The target was a DUF3104 domain-containing protein from Cyanobacteriota.

Target sequence: MPPIFLSVKAGMTVICGSTETDDWWMADVIHVDGGARNPGVPTLFQVADVDDGTVRWICADLVTHIVPRV

Starting antibody Fv, numbered sequentially along each chain: VH: EVQLQQSGAELVRPGASVKLSCTASGFTISNYVMHWVKQRPEQGLEWIGRITLRYGNTRYAPKFQDKATITADTSSNTAYLQLSSLTSEDTAVYYCTRFYRRKGKREEYWGQGTTLTVSS VL: DIQMTQTTSSLSASLGDRVTISCRASQDIIKILNWYQQKPDGTVKLLIYYASKLASGVPSRFSGSGSGTDYSLTISNLEQEDIATYFCQQDFAYPYTFGGGTKLEIK

Computed backbone of the complex, before any changes:
């Protein structure tokens, strides 16, 4: 299966960090940035924390889940 | 001591609107997300929606999108739930609640509930 | 919407017993599941979050387990104050949803 972060697009909600630790959190994806070597492969996401709206940039591989849309 | 103090019971007629309040003490609501929950005996607990007080951003469950409006006043440390076009289906107890994740910790507080009765 | 099902609506047990309350999600919620206690006076309290983590101030006789779609709350050494209704809730996906509740009575 391909890495989950390859499916991340702006407007999605994601889980950052391992859900098996105390450090995971949920965020809305604002922007997807490609890598210098392969621009079609995401390297950085700009996200907003769903609990307080704090905006930050994260490494794409920090994303562990995409929250399903219903 | 952290408390969420909700407004008193309401008796209203169908077709009216009502605005319920939830006043916080022991913390500043502008740093948290406030949620509202509806409880009816036969339908159980239903999440209505939330407000991120810092930016006034709201999110609602689809069934409440056209029924509920969540607002807040940071100067009075109070969150509000407005319900419009009241019907008997809106008769319920309404709770406000607060939570915040701190490196895996979850702190959660519930108000005492406000009983709303919609009756002719 | 993710449906949360508690098939047991009421449960009767004796002081000192060990009881287990079940909760099933309609899809994988990856342990993002909470357990709440609602006392007869309407007071609501968080017991367990992330399926198994004990909330602050909650006695260790409460425990949670599960993964995927199947979750449970276990209460060991039942005490009189455990008379309440217990709800599971997922906050993985919007809208957040609750189980129908399990009312616990002490014989």
């Amino acid at each position: 299966m391909p890495p989950i972060f390859l499916s991340v697009k702006a407007g999605m909600t994601v889980i950052c960090g391992s859900t098996e630790t105390d450090d995971w959190w949920m965020a809305d994806v604002i922007h997807v940035d490609g890598g210098a070597r392969n621009p079609g492969v995401p390297t950085l996401f700009q996200v907003a924390d769903v609990d307080d709206g704090t905006v930050r940039w994260i490494c794409a591989d920090l994303v562990t889940h995409i929250v399903p849309r219903v | 001591e952290v408390q969420l103090q909700q407004s008193g019971a309401e008796l209203v007629r169908p077709g009216a609107s009502v605005k319920l309040s939830c006043t916080a003490s022991g913390f500043t609501i502008s740093n948290y997300v406030m949620h509202w929950v509806k409880q009816r005996p036969e339908q159980g607990l239903e999440w209505i929606g939330r407000i991120t007080l810092r930016y006034g951003n709201t999110r609602y469950a689809p069934k409440f999108q056209d029924k509920a409006t969540i607002t807040a006043d940071t100067s009075s440390n109070t969150a509000y739930l407005q319900l419009s076009s009241l019907t008997s289906e809106d008769t319920a107890v309404y709770y406000c609640t607060r939570f915040y994740r701190r490196k895996g910790k979850r702190e959660e507080y519930w108000g005492q509930g406000t009983t709303l009765t919609v009756s002719s | 919407d993710i449906q949360m099902t508690q098939t047991t609506s009421s449960l009767s047990a004796s002081l000192g017993d060990r009881v287990t309350i079940s909760c099933r999600a309609s899809q994988d919620i990856i342990k993002i599941l909470n357990w709440y206690q609602q006392k007869p006076d309407g007071t609501v309290k968080l017991l367990i979050y992330y399926a198994s983590k004990l909330a602050s101030g909650v006695p260790s006789r409460f425990s949670g387990s599960g993964s995927g779609t199947d979750y449970s709350l276990t209460i060991s050494n039942l005490e009189q104050e455990d008379i309440a209704t217990y709800f599971c809730q997922q906050d993985f996906a919007y809208p957040y949803t609750f189980g129908g509740g399990t009312k616990l009575e002490i014989k």

Every structure and binding outcome here was computed, and none was measured.

## Design 1

The first substitutions were heavy-chain Phe99→Leu and Lys103→Arg, with light-chain Ile30→Asn. Phe99 and Lys103, in CDR-H3, had grazed target Asp51 and Asp22 respectively, while Ile30, in CDR-L1, rested against target His65.

Computed binding went down, and the starting Fv remained the parent. No reliable pose emerged. A polar asparagine may have suited the His65 contact poorly, but its effect could not be separated from the others.

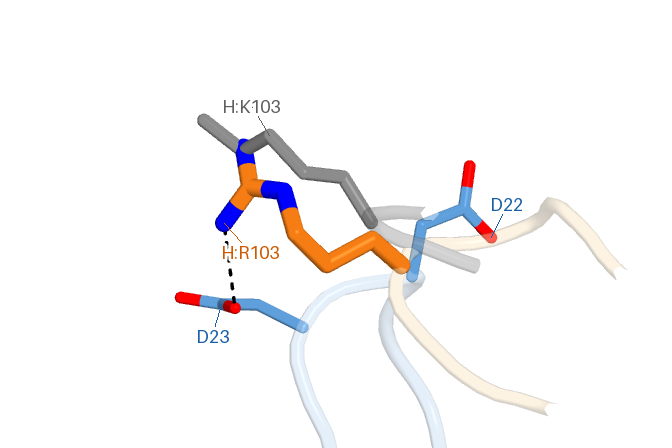
Heavy-chain Lys103→Arg near target Asp22 and Asp23, with the old side chain gray, the new one orange and target residues blue. These views use one predicted model apiece and draw its polar contacts as dashes; only those that persist from model to model count as bonds in the text.

## Design 2

Heavy-chain Val33→Arg, in CDR-H1, accompanied light-chain Ile30→Asn and Ile32→Trp. The original side chains lay against target Asp51, His65 and Trp24, respectively.

This design was expected to be a much weaker binder, and its placement was uncertain. Arginine and tryptophan are far bulkier than the residues they replaced, so crowding may have outweighed any attraction to Asp51 or Trp24.

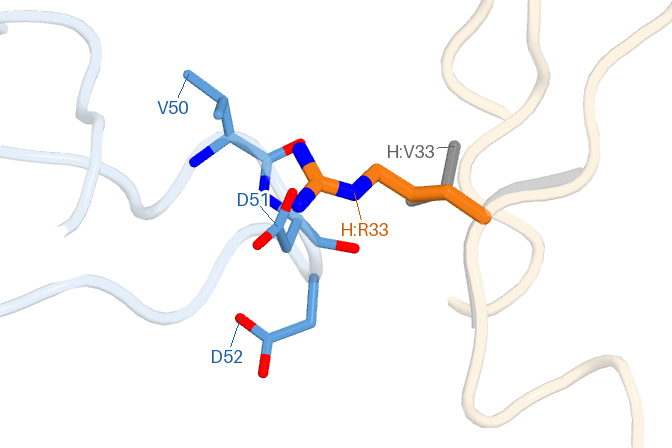
Heavy-chain Val33→Arg, overlaid on the parent's pose, with target Val50, Asp51 and Asp52.

## Design 3

Heavy-chain Arg50→Gln, in CDR-H2, was combined with light-chain Asp91→Asn and Tyr94→Leu, in CDR-L3. The old contacts were all marginal: Arg50 with target Val50, Asp91 with target Met26, and Tyr94 with target Val50 and Val70.

Computed binding went up, and all three substitutions entered the new parent. Gln50 had no consistent partner, while Asn91 and Leu94 only brushed Met26 and Val70. The gains lay elsewhere: heavy-chain Val33 and Tyr55 hydrogen-bonded to the backbone at target Asp51 and Gly53, and heavy-chain Arg59 formed a salt bridge with target Asp28. Smaller side chains at 50 and 94 may have let these neighbors settle closer.

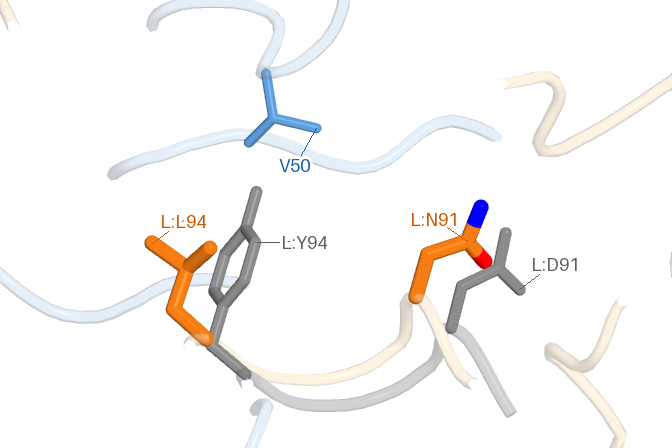
Light-chain Tyr94→Leu and Asp91→Asn, with target Val50.

## Design 4

Heavy-chain Gln50→Arg and light-chain Leu94→Tyr restored two starting residues, alongside heavy-chain Asn57→Asp. Neither Gln50 nor Asn57 had a regular target contact, and Leu94 just reached target Val70.

A large drop in computed binding followed, with no dependable pose. Restored bulk could have been responsible, as could a new negative charge facing an aspartate-rich surface.

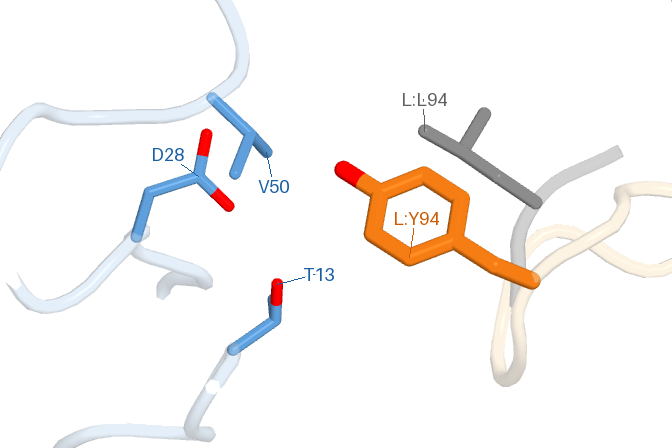
Light-chain Leu94→Tyr with target Thr13, Asp28 and Val50.

## Design 5

The only substitution was heavy-chain Asn31→Arg, at a CDR-H1 position that skimmed target Asp52.

The result was expected to be a weaker binder. Arg31 found no lasting partner despite the nearby acids. Heavy-chain Phe99 and Gly104 gained contacts with target Asp51 and Asp22, but heavy-chain Val33 lost its backbone hydrogen bond, and Arg102 and Lys103 lost packing against target Trp25 and Asp22. The arginine seemed to disturb the loops without forming a salt bridge.

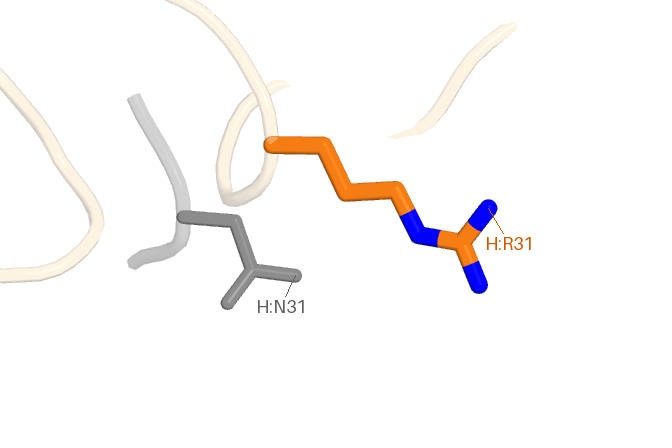
Heavy-chain Asn31→Arg, with no target residue close enough to draw.

## Design 6

Heavy-chain Asn31→Arg and Gln50→Arg were paired with light-chain Leu94→Tyr. In the parent, Asn31 and Leu94 lightly touched target Asp52 and Val70, and Gln50 had no stable contact.

Computed binding went down sharply. Yet Arg50 formed a salt bridge with target Asp28, Tyr94 leaned on target Thr13, and heavy-chain Lys103 paired with target Asp23, while Arg31 stayed marginal. These contacts did not explain the loss.

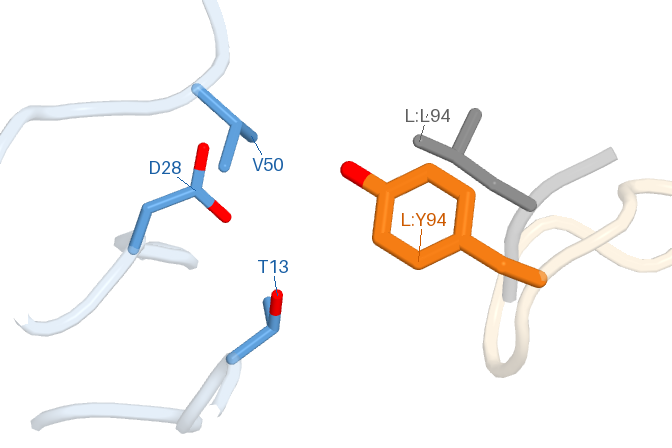
Light-chain Leu94→Tyr beside target Thr13, Asp28 and Val50.

## Design 7

Three heavy-chain substitutions came together: Asn31→Pro, Arg101→Leu and Arg102→Ala. Asn31 had grazed target Asp52. In CDR-H3, Arg101 had formed a salt bridge with target Asp51 and lain against Trp24 and Met26, while Arg102 contacted target Trp24 and Trp25 and hydrogen-bonded to the Trp24 backbone.

The design was expected to be a far weaker binder and could not be placed with confidence. Arginine offers charge, hydrogen-bond donors and a flat group suited to aromatic rings, so losing both was probably costly. Proline may also have distorted CDR-H1.

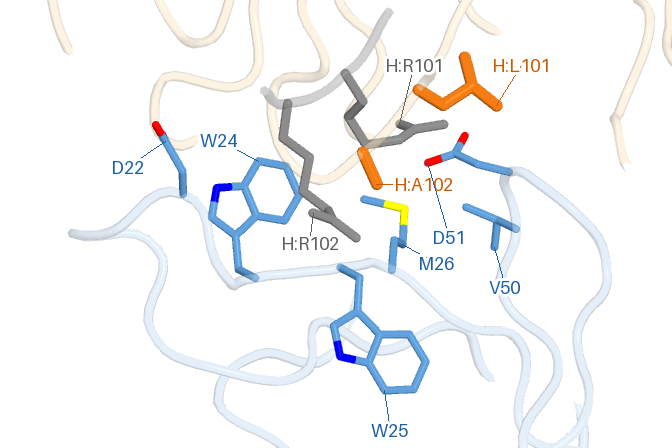
Heavy-chain Arg101→Leu and Arg102→Ala, overlaid on the parent's pose, with target Trp24, Trp25, Met26 and Asp51.

## Design 8

Light-chain Leu94→Tyr was made alone, replacing a residue in faint contact with target Val70.

Computed binding went down. Tyr94 only brushed target Thr13, Asp28 and Val50. CDR-H2 rearranged its contacts: heavy-chain Arg54 met target Gly53 and Thr54, while heavy-chain Tyr55 left Gly53 for target Ile30. The ring apparently shifted the fit, suggesting that leucine had contributed to the gain in design 3.

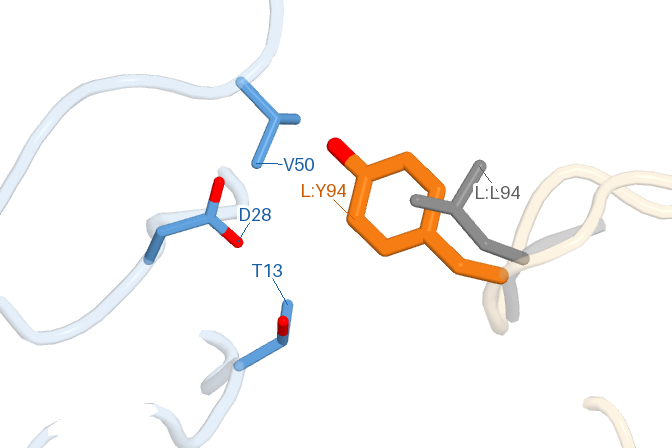
Light-chain Leu94→Tyr near target Thr13, Asp28 and Val50.

## Design 9

Heavy-chain Arg102→Tyr replaced the side chain that lay along target Trp24 and Trp25 and bonded to the Trp24 backbone.

This made for a weaker expected binder. Tyr102 held no consistent contact, and although CDR-H2 picked up some new ones, heavy-chain Val33 and Tyr55 lost their hydrogen bonds to the target backbone. An aromatic ring apparently could not replace arginine's flexible reach and charge.

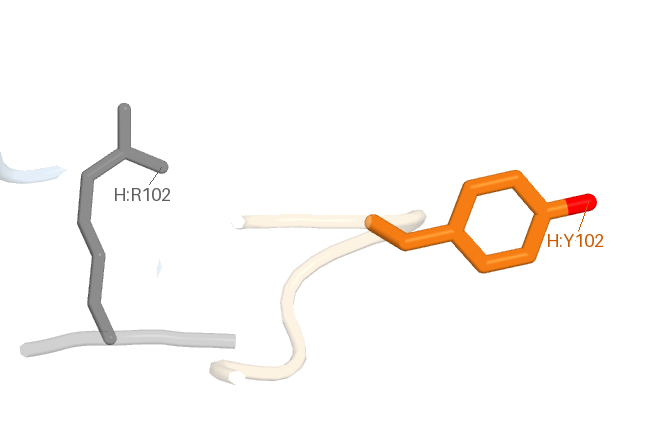
Heavy-chain Arg102→Tyr, with the parent overlaid on the new pose and no target residue close enough to draw.

## Design 10

Heavy-chain Tyr32→Arg and Arg102→Gln were joined by light-chain Tyr50→Lys. Tyr32 had skimmed target Asp51 and Asp52, and Arg102 had engaged the tryptophan pair. Tyr50, in CDR-L2, had covered target Thr19 and Trp24 and hydrogen-bonded to the Thr19 backbone.

Computed binding went down steeply, leaving no trustworthy pose. Two contacts with Trp24 had been altered at once, which probably mattered more than adding positive charge elsewhere.

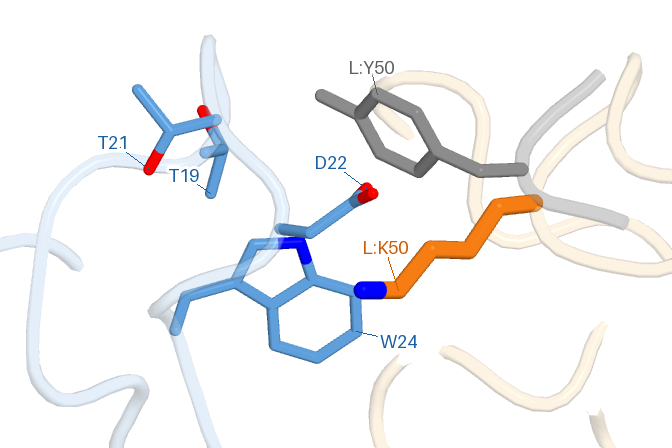
Light-chain Tyr50→Lys with target Thr19, Thr21, Asp22 and Trp24.

## Design 11

This design combined heavy-chain Arg102→Phe with light-chain Lys53→Asn and Phe92→Met. Besides Arg102's tryptophan contacts, the parent had a salt bridge from Lys53 to target Asp22, and Phe92 sat against target Ile15, Val67 and Pro68.

A much weaker binder was expected, and the pose was unresolved. Asparagine could not keep the salt bridge, and methionine lacked a flat face for the hydrophobic patch, but any of the three could have driven the loss.

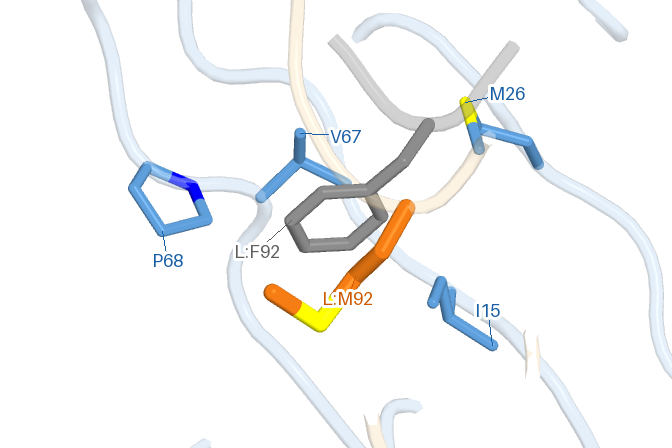
Light-chain Phe92→Met with target Ile15, Met26, Val67 and Pro68.

## Design 12

Heavy-chain Arg102→Ile was the sole substitution, again at the position touching target Trp24 and Trp25.

Computed binding went down heavily, and no convincing pose remained. Isoleucine is short, branched and unable to hydrogen-bond through its side chain. Together with the tyrosine result, this suggested that hydrophobicity could not stand in for a long, charged donor here.

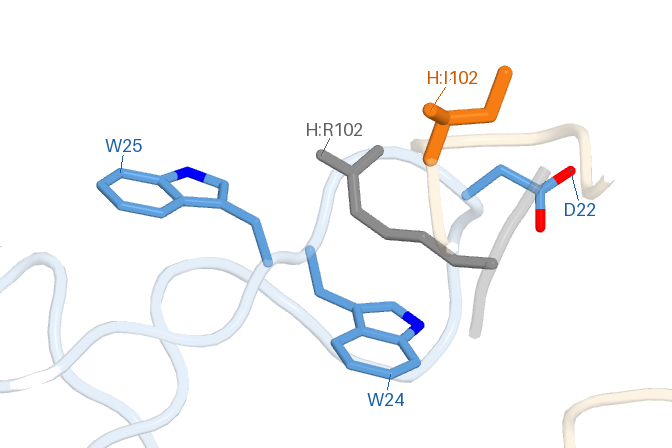
Heavy-chain Arg102→Ile, overlaid on the parent's pose, with target Asp22, Trp24 and Trp25.

## Design 13

Heavy-chain Tyr32→Ile and Arg101→Ser came with light-chain Tyr49→Gly, in the framework. Tyr32 had marginally touched target Asp51 and Asp52, and Tyr49 target Asp22. Arg101 had linked target Asp51, Trp24 and Met26.

The combination was expected to be a much weaker binder. Ser101 and Gly49 had no persistent contacts, Ile32 just reached Asp52, and heavy-chain Val33 and Tyr55 lost their hydrogen bonds to the target backbone. Losing Arg101's salt bridge and packing was the likeliest cause, though it was not tested alone.

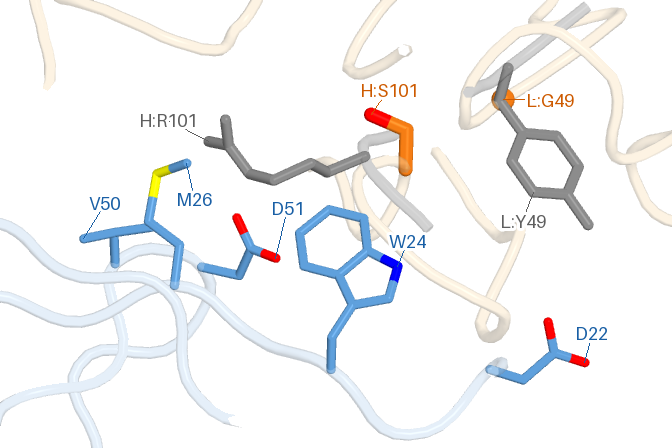
Heavy-chain Arg101→Ser and light-chain Tyr49→Gly, with target Asp22, Trp24, Met26 and Asp51.

## Design 14

Heavy-chain Val33→Ala shortened a side chain that pressed against target Asp51 and Asp52, at a position with a backbone-to-backbone hydrogen bond to Asp51.

Computed binding went up substantially, and this design became the parent. Ala33 kept the hydrogen bond and the Asp51 packing. Heavy-chain Gln50 and Thr52 now both hydrogen-bonded to the backbone of target Val50, although a few contacts were lost, including heavy-chain Tyr55's bond to target Gly53. Removing two methyl groups probably let the target's Val50–Asp52 loop sit deeper, consistent with the suspected crowding by arginine in design 2.

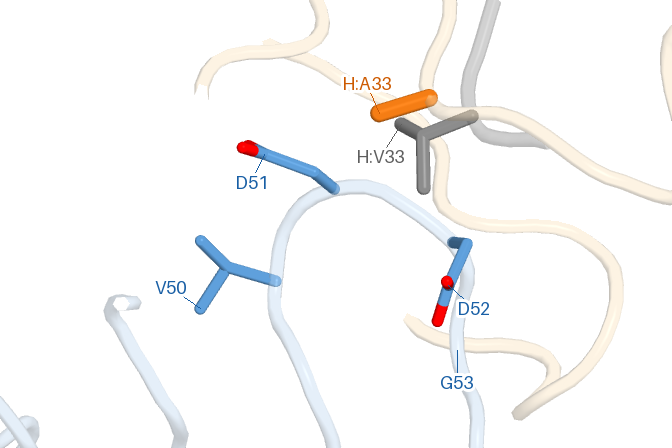
Heavy-chain Val33→Ala with target Val50, Asp51, Asp52 and Gly53.

## Design 15

Heavy-chain Tyr55→Asn and Arg102→His were made with light-chain Asn91→Pro. Tyr55 had spanned target Ile30, Ala48, Gly53 and Val55. In this parent Arg102 formed a salt bridge with target Asp49, close to the like charge of target Arg56, and Asn91 grazed target Met26.

The design was expected to be a weaker binder. Asn55 only brushed Gly53, His102 was in weak contact with target Asp49 and Asp51, and Pro91 still grazed Met26. Heavy-chain Thr52 and Asn57 also lost hydrogen bonds. The missing aromatic surface and salt bridge plausibly both contributed.

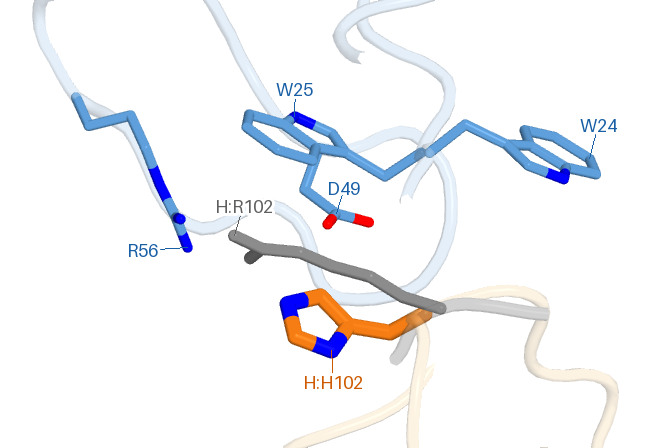
Heavy-chain Arg102→His with target Trp24, Trp25, Asp49 and Arg56.

## Design 16

Heavy-chain Tyr100→Leu changed a CDR-H3 residue that rested on target Asp51 and Asp52.

Computed binding was essentially unchanged, and the parent was kept. Leu100 retained the Asp51 contact, and heavy-chain Arg59 gained one with target Val50. Neither the ring nor its hydroxyl seemed essential.

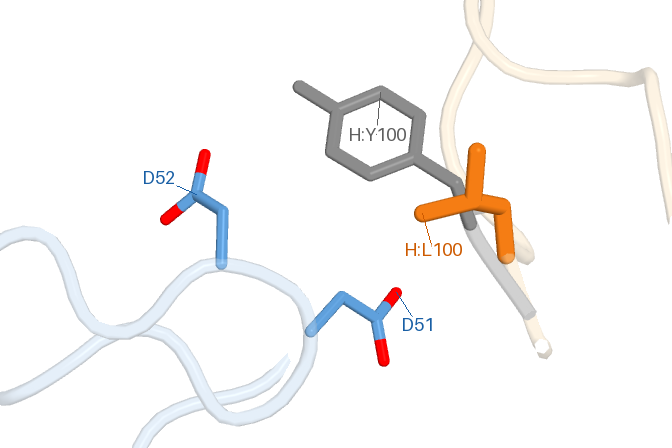
Heavy-chain Tyr100→Leu with target Asp51 and Asp52.

## Design 17

Heavy-chain Tyr32→His altered a CDR-H1 residue at the fringe of target Asp51 and Asp52.

Computed binding held about level, so the substitution was not carried forward. His32 touched the same pair just as lightly, suggesting that either ring suited this peripheral position.

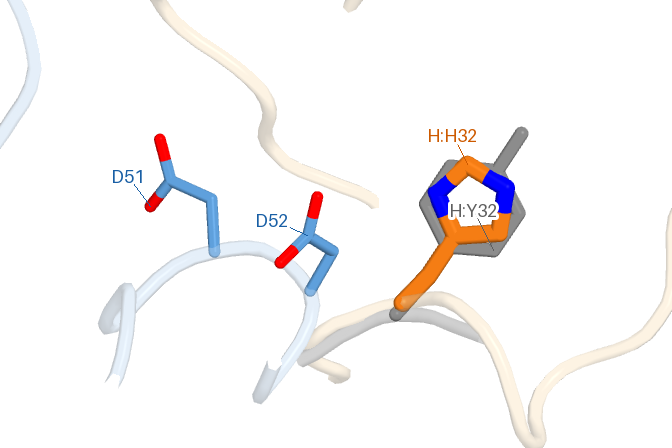
Heavy-chain Tyr32→His with target Asp51 and Asp52.

## Design 18

Heavy-chain Phe99→Leu was combined with light-chain Ile30→Leu and Phe92→Ser. Phe99 had skimmed target Asp51, Ile30 had lain against target His65, and Phe92 had covered target Ile15 and Pro68.

Computed binding went down. Both leucines preserved their predecessors' contacts, whereas Ser92 lost Ile15 and only grazed target Val67 and Pro68. Heavy-chain Tyr55, Asn57 and Arg101 each lost a contact too. A small polar residue on the hydrophobic patch was the most plausible cause, though it was not isolated.

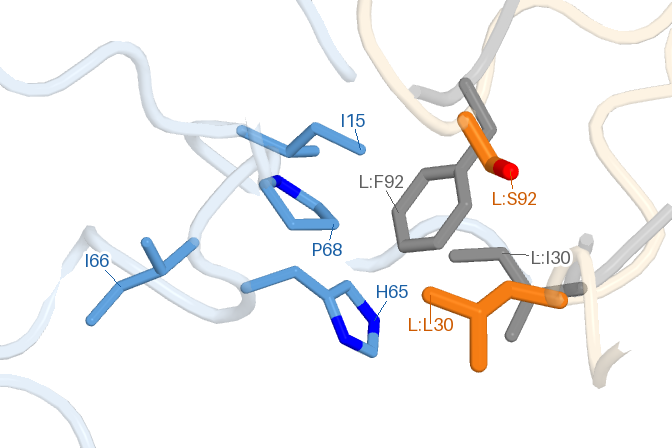
Light-chain Phe92→Ser and Ile30→Leu, with target Ile15, His65, Ile66 and Pro68.

## What the predictions favored

Design 14 was the best overall, with a confidently modelled interface, and was expected to be a much stronger binder than the start. It carried heavy-chain Val33→Ala and Arg50→Gln, with light-chain Asp91→Asn and Tyr94→Leu.

Final sequence: VH: EVQLQQSGAELVRPGASVKLSCTASGFTISNYAMHWVKQRPEQGLEWIGQITLRYGNTRYAPKFQDKATITADTSSNTAYLQLSSLTSEDTAVYYCTRFYRRKGKREEYWGQGTTLTVSS VL: DIQMTQTTSSLSASLGDRVTISCRASQDIIKILNWYQQKPDGTVKLLIYYASKLASGVPSRFSGSGSGTDYSLTISNLEQEDIATYFCQQNFALPYTFGGGTKLEIK

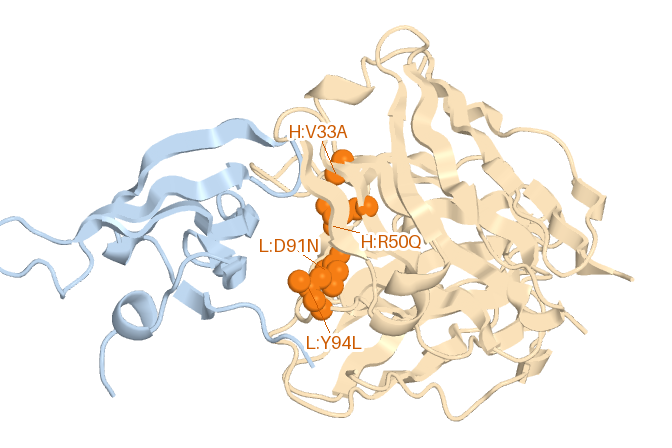
The final complex, with the target pale blue, the binder pale orange and side chains that differ from the start as orange spheres.

The predictions favored a close fit around the target's Val50–Asp52 loop. A small residue at heavy-chain 33 bonded to the Asp51 backbone, and neutral donors at heavy-chain 50 and 52 reached the Val50 backbone. The target's acids were met by specific heavy-chain partners: Arg101 for Asp51, Arg102 for Asp49, and Arg59 and Asn57 for Asp28. Light-chain Lys53 paired with target Asp22.

Nonpolar patches were matched by aromatic or aliphatic side chains. Heavy-chain Tyr55 covered target Ile30, Ala48 and Val55. On the light chain, Phe92 covered target Ile15 and Pro68, Ile30 and Ile32 met target His65 and Trp24, Tyr50 held target Thr19, and Leu94 lay along target Val67–Val70. Several of these were changed only in combination, so their individual importance remained uncertain.

Heavy-chain 32 and 100 tolerated histidine and leucine, respectively. The predictions argued against extra bulk at heavy-chain 33 or light-chain 94, against replacing the arginines at heavy-chain 101 and 102, and against adding arginine, as at heavy-chain 31, merely because the target was acidic.